Researcher: This site on CheW, a chemotaxis protein from Cyanobacteriota, mixes hydrophobic side chains and exposed backbone on its strands with charged residues on its loops. A binder has to cover the greasy parts while compensating polar groups for the water they lose.

The target sequence is: MAQDYFRVRVSGSVQLAVPLNQIETVLQIDRRLICPIPGVPSGLLGVVNRRGILTWVLDLSHFLELEPLSAPPNRKLAAISLIPADSDAVPDKQTSPKSVACIVEELEGIFTPPKIKPIRKRLKSRLRPILVDLAYYENSGIAILNPTALLHTLYTEANPI

The starting minibinder, 79 residues long, is: MSSEEKKIEKIRAKLEGELMDLFIKGRKLGPSMKTKRKLIKVFYKYLKPEKPPTPEELREFIKQAKAVVKIAEEEKAAQ

Here is the predicted structure of the unmutated complex.
């Protein structure tokens, strides 16, 4: 069966495809409601309380070393929330966030790419497990985000020892 | 703020809360990928406009979300 992705524009002209089966939801986050957490990597803006559920807020453009977000400060932030990496990669669910919401410049909707191919381009070693494949759609290749790898990298960087 | 504007804001807040509750319920039901796609599309339509939706628009989104949640409930009952 063909696999669905949610297309986002992270920043500038950079698009990503996020596997729909690993998306919890799409949402908007009020920047004013983000509670900063000291001692985390700068890409983690803090946490928000979504009707009793704590969610980490990740500046995806910053995390992926892309151009900064250009959204005005008084606008709500578009985001895509990832299903937690519960059993496979995470040893314990102690105080780990129940989910991570990735801030993006724009939500662009669902699509089903006819063709997927491995990325052949050289990537920084940090990004290789996160961006493995390209989704081809309308004559362009869109990098597919690996949410499991992204969450693993994020967790590792937040706990460097 | 006028009494009428206050009533409209209260109605909007209530409807947005109802829409959020429906989305959460639908997600917790563990729907098929087909039904999950429909649920995310409704919520994306709600989020896409830059201006806040009117109460009438919110009632339409709620109607659509309820239809998808009903499908998710039927899927779960059939398991």
């Amino acid at each position: 069966m063909a696999q669905d992705y949610f297309r986002v524009r992270v920043s500038g002209s950079v698009q990503l495809a996020v596997p729909l089966n690993q998306i919890e939801t799409v949402l908007q986050i009020d920047r004013r409601l983000i509670c900063p957490i000291p001692g985390v990597p700068s890409g983690l803006l803090g946490v928000v309380n979504r009707r009793g559920i704590l969610t980490w807020v990740l500046d995806l453009s910053h995390f992926l070393e892309l151009e900064p977000l250009s959204a005005p400060p008084n606008r709500k932030l578009a985001a895509i929330s990832l299903i937690p990496a519960d059993s496979d990669a995470v040893p314990d669910k102690q105080t780990s966030p129940k989910s991570v919401a990735c801030i993006v410049e724009e939500l662009e909707g669902i699509f089903t790419p006819p063709k997927i191919k491995p990325i052949r381009k050289r990537l920084k070693s940090r990004l290789r497990p996160i961006l493995v494949d390209l989704a081809y759609y309308e004559n362009s290749g869109i990098a597919i985000l690996n949410p499991t790898a992204l969450l693993h990298t994020l967790y590792t960087e937040a706990n460097p020892i | 703020m006028s009494s009428e504007e206050k009533k409209i804001e209260k109605i909007r807040a209530k409807l947005e809360g109802e829409l959020m509750d429906l989305f959460i319920k639908g997600r917790k039901l563990g729907p098929s990928m087909k039904t999950k796609r429909k649920l995310i599309k409704v919520f994306y339509k709600y989020l896409k406009p830059e201006k806040p939706p009117t109460p009438e628009e919110l009632r339409e989104f709620i109607k659509q979300a309820k239809a998808v949640v009903k499908i998710a409930e039927e899927e779960k009952a059939a398991q």

Modeller: The structures here are computed, so every effect on binding is a prediction rather than a measurement.

Researcher: In the binder's second helix, Lys36 hydrogen-bonds to the backbone of target Leu20 and Ile23. What does K36Q do?

Modeller: The modelled interface deteriorates sharply, and the binder has no reliable placement. Glutamine is shorter and neutral, so it probably cannot replace an ammonium group reaching toward backbone carbonyls.

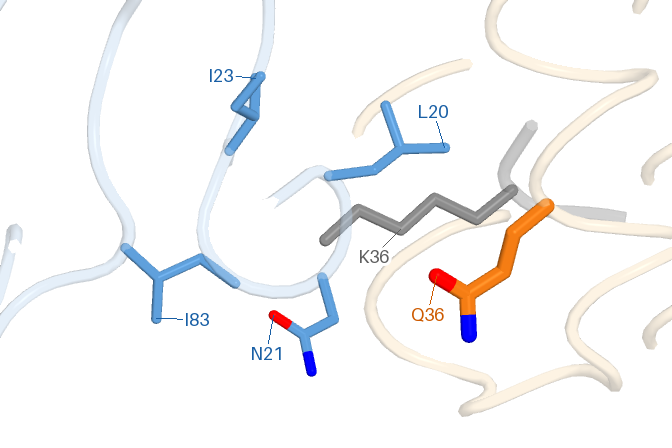
K36Q near target Leu20 and Ile23, with the old side chain gray, the new one orange and target residues blue. The close-ups each come from a single predicted structure, whose polar contacts are dashed; the description keeps to bonds found in a majority of the models.

Researcher: Further along that helix, Leu47 lies against target Val26, Leu27 and Gln28. What about L47Q?

Modeller: It is computed to be unfavorable relative to the start. Gln47 keeps those neighbors and adds hydrogen bonding with Gln28, while binder Lys36 gains a bond to the backbone of target Asn21. These bonds may not repay the cost of burying a polar amide.

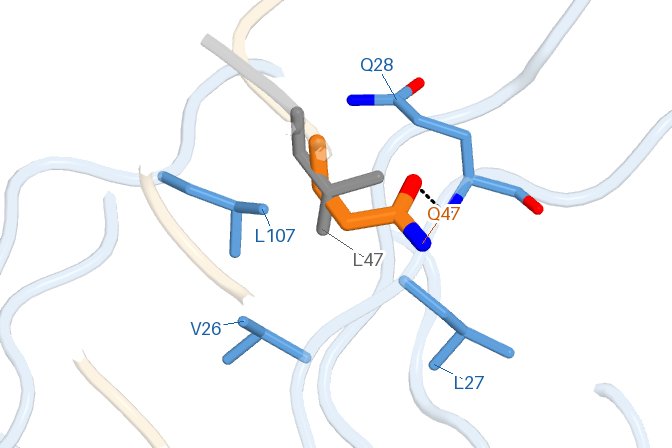
L47Q beside target Val26, Leu27 and Gln28.

Researcher: And I40S, where the same helix meets target Phe6 and Leu20?

Modeller: That mutation is predicted to destabilize the complex severely. The binding geometry becomes uncertain, plausibly because serine is too small and polar to cover this hydrophobic patch.

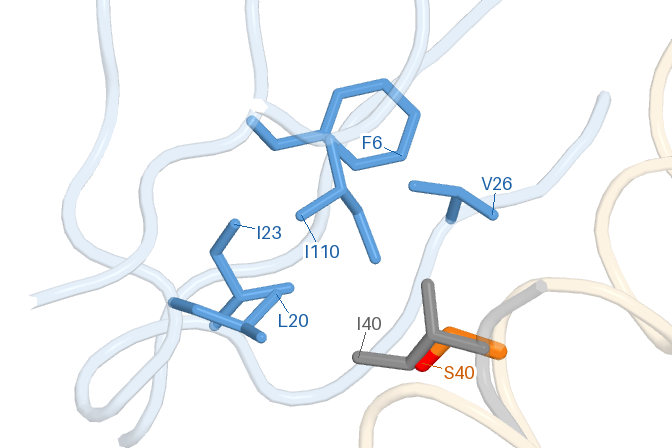
I40S laid onto the earlier design's pose, near target Phe6 and Leu20.

Researcher: Arg37, also in the second helix, forms a salt bridge with target Asp4 and touches Leu20 and Ile110. How does R37H fare?

Modeller: It is computed to be strongly unfavorable, with no dependable pose. Histidine likely lacks both the reach and the steady positive charge to pair with Asp4.

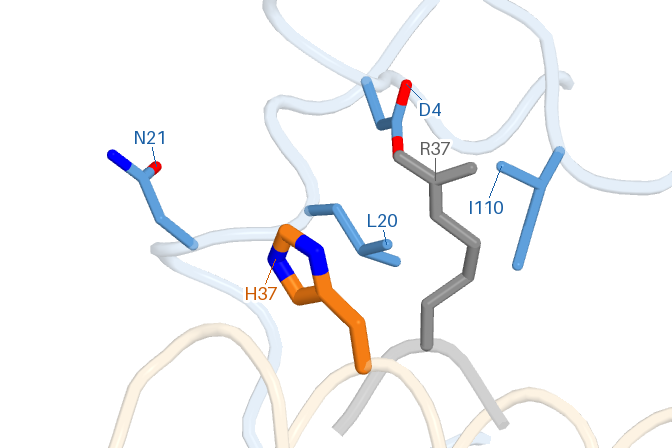
R37H with target Asp4, Leu20 and Ile110.

Researcher: In the binder's first helix, Arg27 rests against target Glu24, close to the like charge of target Arg50. What follows from R27H?

Modeller: The modelled interface deteriorates, and the new contacts cannot be trusted. Losing a long, positive side chain beside Glu24 may outweigh any relief from repulsion.

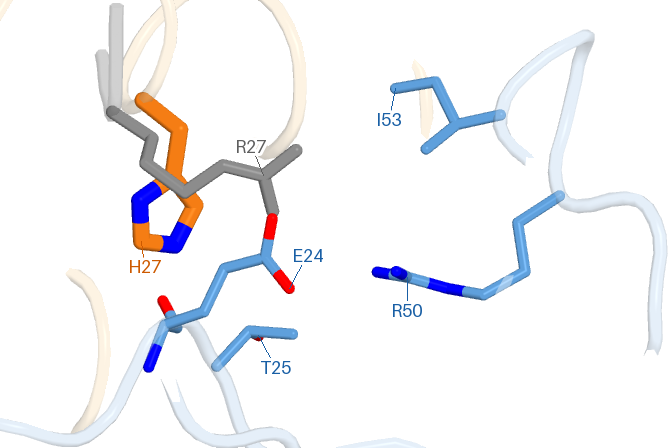
R27H near target Glu24 and Arg50.

Researcher: Asp21, on that helix, makes a salt bridge with target Arg51. What about D21W?

Modeller: A large destabilization of the complex is predicted, leaving the binder's position unresolved. Tryptophan removes the charge and adds bulk, and either could be responsible.

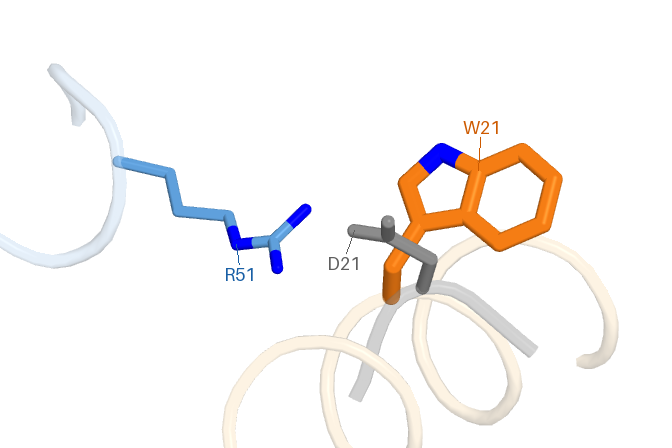
D21W beside target Arg51.

Researcher: Glu50, in a binder loop, pairs with target Arg75. What happens with E50W?

Modeller: Here the modelled interface deteriorates greatly. No credible arrangement emerges, which suggests that the salt bridge helps locate the binder, although the large ring might also fit poorly.

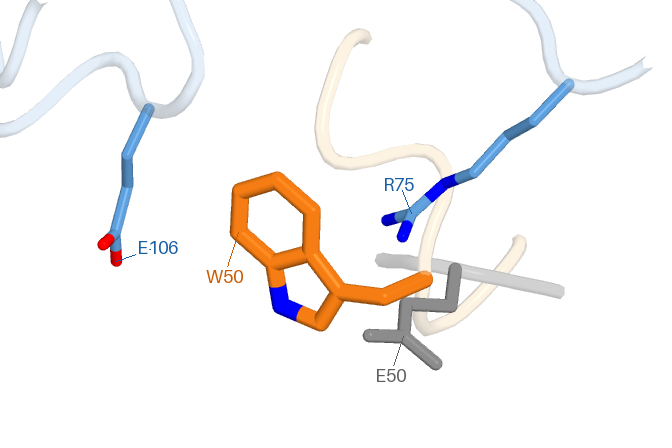
E50W with target Arg75 and Glu106.

Researcher: Met20, in the first helix, leans on target Arg51. How does M20Y compare with the start?

Modeller: It is predicted to destabilize the complex. Without a trustworthy pose the cause is unclear, but a rigid ring may adapt less well than flexible methionine.

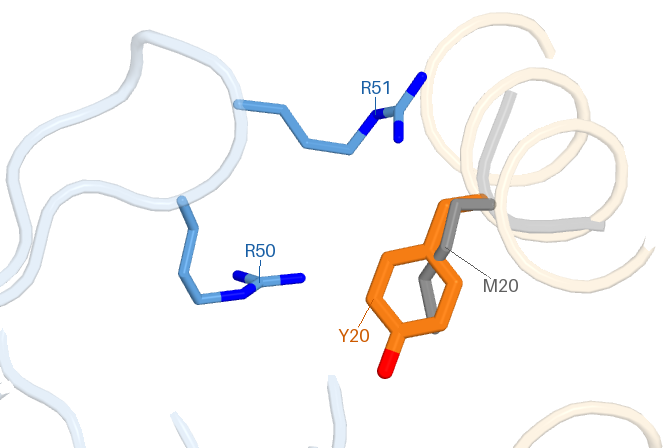
M20Y near target Arg50 and Arg51.

Researcher: Met33, in the second helix, contacts target Leu20 and Asn21. And M33V?

Modeller: The computed effect is highly unfavorable, so the start remains the best design so far. The variant's docking is uncertain. Short, branched valine may fail to reach the target loop, and it also suits helices less well.

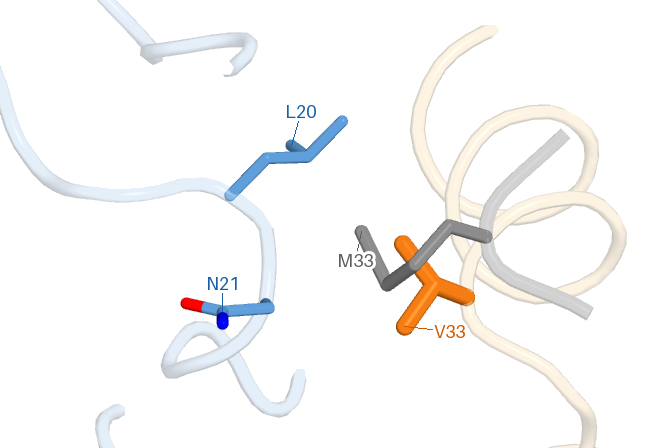
M33V beside target Leu20 and Asn21.

Researcher: Gly17, in the first helix, only grazes target Arg51. What does G17E do?

Modeller: The modelled interface improves, and G17E is carried forward. Glu17 forms a salt bridge with Arg51, which apparently outweighs binder Met20 losing contact with that arginine. Replacing glycine may also steady the helix.

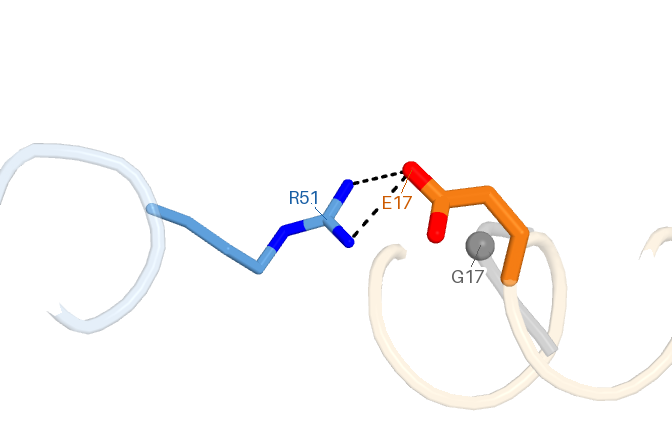
G17E beside target Arg51.

Researcher: Ile24, on the same helix, also lies against target Arg51. What if I24D is added?

Modeller: It is predicted to stabilize the complex substantially, making this the best design so far. Asp24 forms a salt bridge with Arg51, and binder Met20 regains its contact there. Arginine can engage several carboxylates, so an acid probably complements it better than a hydrocarbon does.

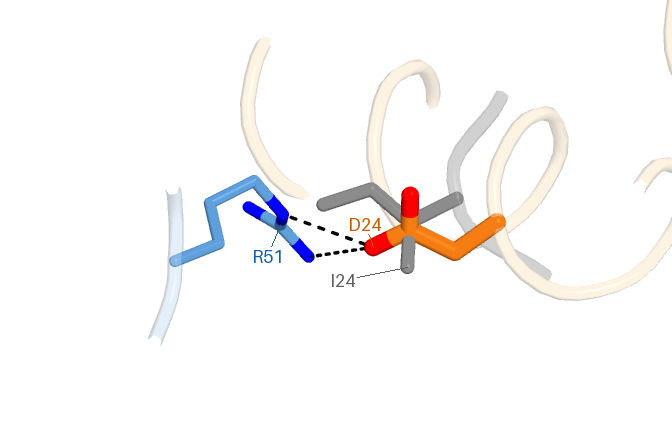
I24D beside target Arg51.

Researcher: Tyr44, in the second helix, sits against target Phe6, Leu107, Glu108 and Gly109, and hydrogen-bonds to the Leu107 backbone. How does Y44L fare on this background?

Modeller: It is computed to be unfavorable. Leu44 touches only Phe6 and Leu107, and binder Arg37 loses contact with target Leu20. Binder Lys41 now meets target Ile110, and binder Lys48 bonds to the backbone of target Glu108, but these seem not to make up for a flat ring's coverage.

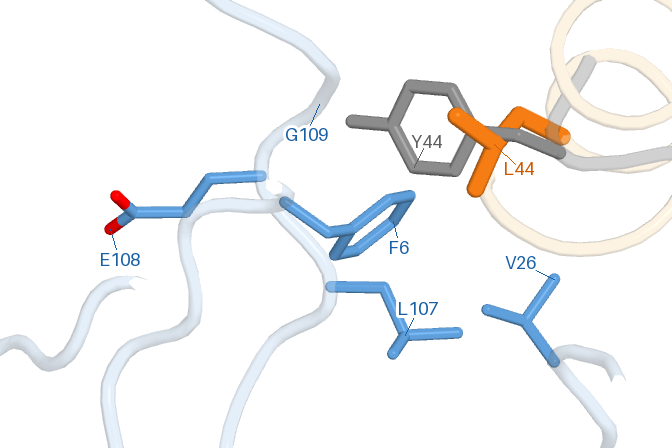
Y44L with target Phe6, Leu107, Glu108 and Gly109.

Researcher: What about Y44F, which removes the hydroxyl that bonds to target Leu107?

Modeller: The modelled interface is about as good as before, and Tyr44 stays. Phe44 keeps the ring's contacts without the hydrogen bond, while binder Lys41 gains contact with target Ile110. The ring appears to matter more than the hydroxyl.

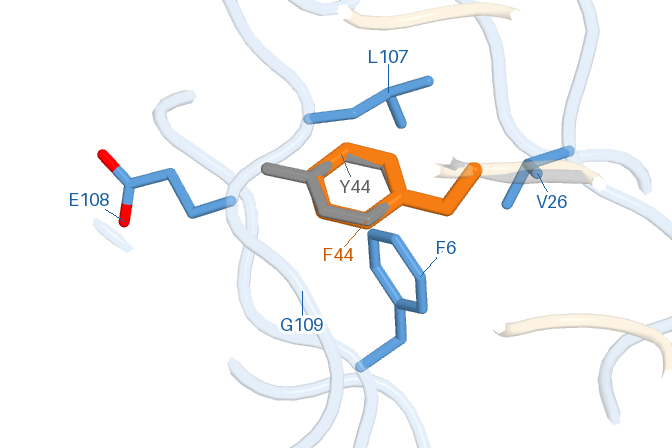
Y44F with target Phe6, Leu107, Glu108 and Gly109.

Researcher: Binder Arg27 still rests against target Glu24. What is the effect of R27D?

Modeller: Against the best design so far, the modelled interface deteriorates severely. Asp27 puts a negative charge beside Glu24, and binder Lys36 loses its bond to the backbone of target Leu20. Repulsion is a likely cause, and together with R27H this suggests a preference for positive charge here.

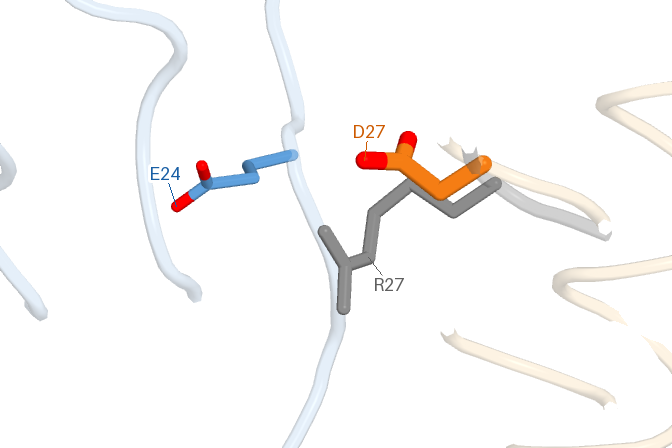
R27D beside target Glu24.

Researcher: And Y44H, replacing the ring that covers target Phe6 and Leu107 through Gly109?

Modeller: It is computed to be roughly neutral, so tyrosine is retained. His44 touches Phe6, Leu107 and Glu108 and keeps the backbone hydrogen bond. It misses Gly109, and binder Ile40 loses contact with target Leu20, yet a smaller aromatic ring seems sufficient.

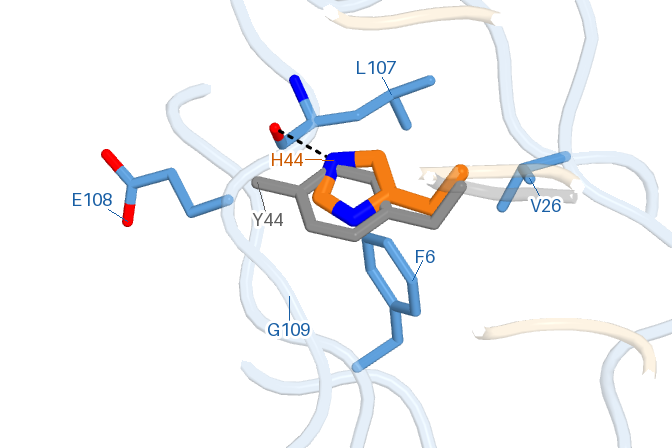
Y44H with target Phe6, Leu107 and Glu108.

Researcher: With Glu17 and Asp24 in the binder, Lys36 still bonds to the backbone of target Leu20 and Ile23. What does K36Q do in this setting?

Modeller: Again it is predicted to destabilize the complex greatly. Gln36 only brushes Ile23, and binder Met33 loses contact with Leu20. The added salt bridges apparently cannot substitute for lysine's hold on the backbone.

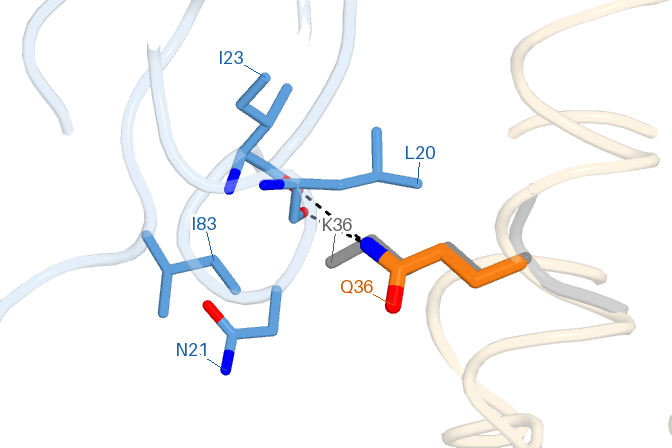
K36Q near target Leu20, Asn21 and Ile23.

Researcher: Phe43, in the second helix, contacts target Val26. What about F43K?

Modeller: The mutation is computed to be favorable and is kept. Lys43 still lies against Val26, and it hydrogen-bonds to that residue's backbone and to target Thr25. Its hydrocarbon stem probably preserves the packing while its tip satisfies polar groups on the strand.

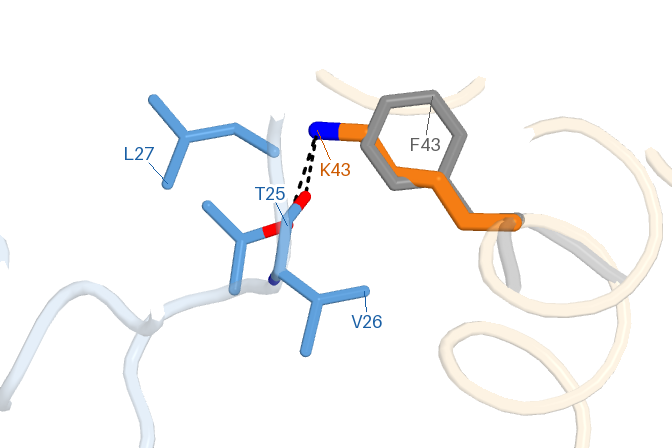
F43K with target Thr25, Val26 and Leu27.

Researcher: Which design ranks highest overall?

Modeller: The one combining G17E, I24D and F43K. Its interface is confidently modelled and greatly improved over the start.

Its sequence is: MSSEEKKIEKIRAKLEEELMDLFDKGRKLGPSMKTKRKLIKVKYKYLKPEKPPTPEELREFIKQAKAVVKIAEEEKAAQ

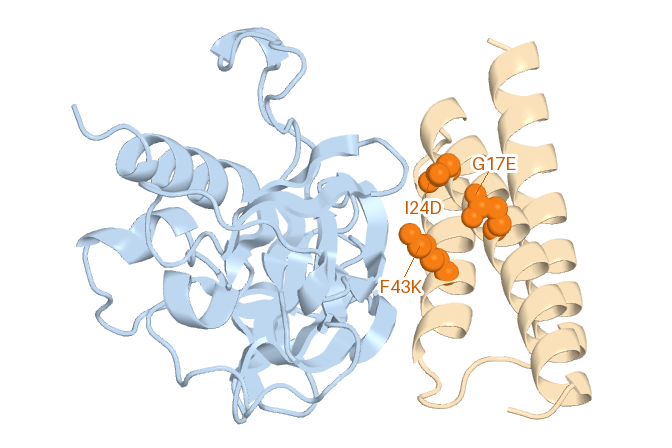
The final complex, with the target pale blue, the binder pale orange and the side chains that differ from the start as orange spheres.

Researcher: So what does this target want from a binder?

Modeller: On the binder's first helix, the predictions favor acids at positions 17, 21 and 24 around target Arg51, flexible Met20 beside them, and Arg27, which forms a salt bridge with target Glu24 in the final design. In the binder's loop, they favor Glu50 facing target Arg75.

On the second helix, they favor hydrophobic Met33, Ile40 and Leu47, plus an aromatic ring at position 44, where tyrosine, phenylalanine and histidine perform similarly. Long, positive side chains complete that face: Lys36 and Lys43 reach the target backbone, and Arg37 pairs with target Asp4.

The predictions argue against shortening Lys36 or Met33, putting polar residues at 40 or 47, replacing salt-bridging residues with rings, or placing an acid beside target Glu24.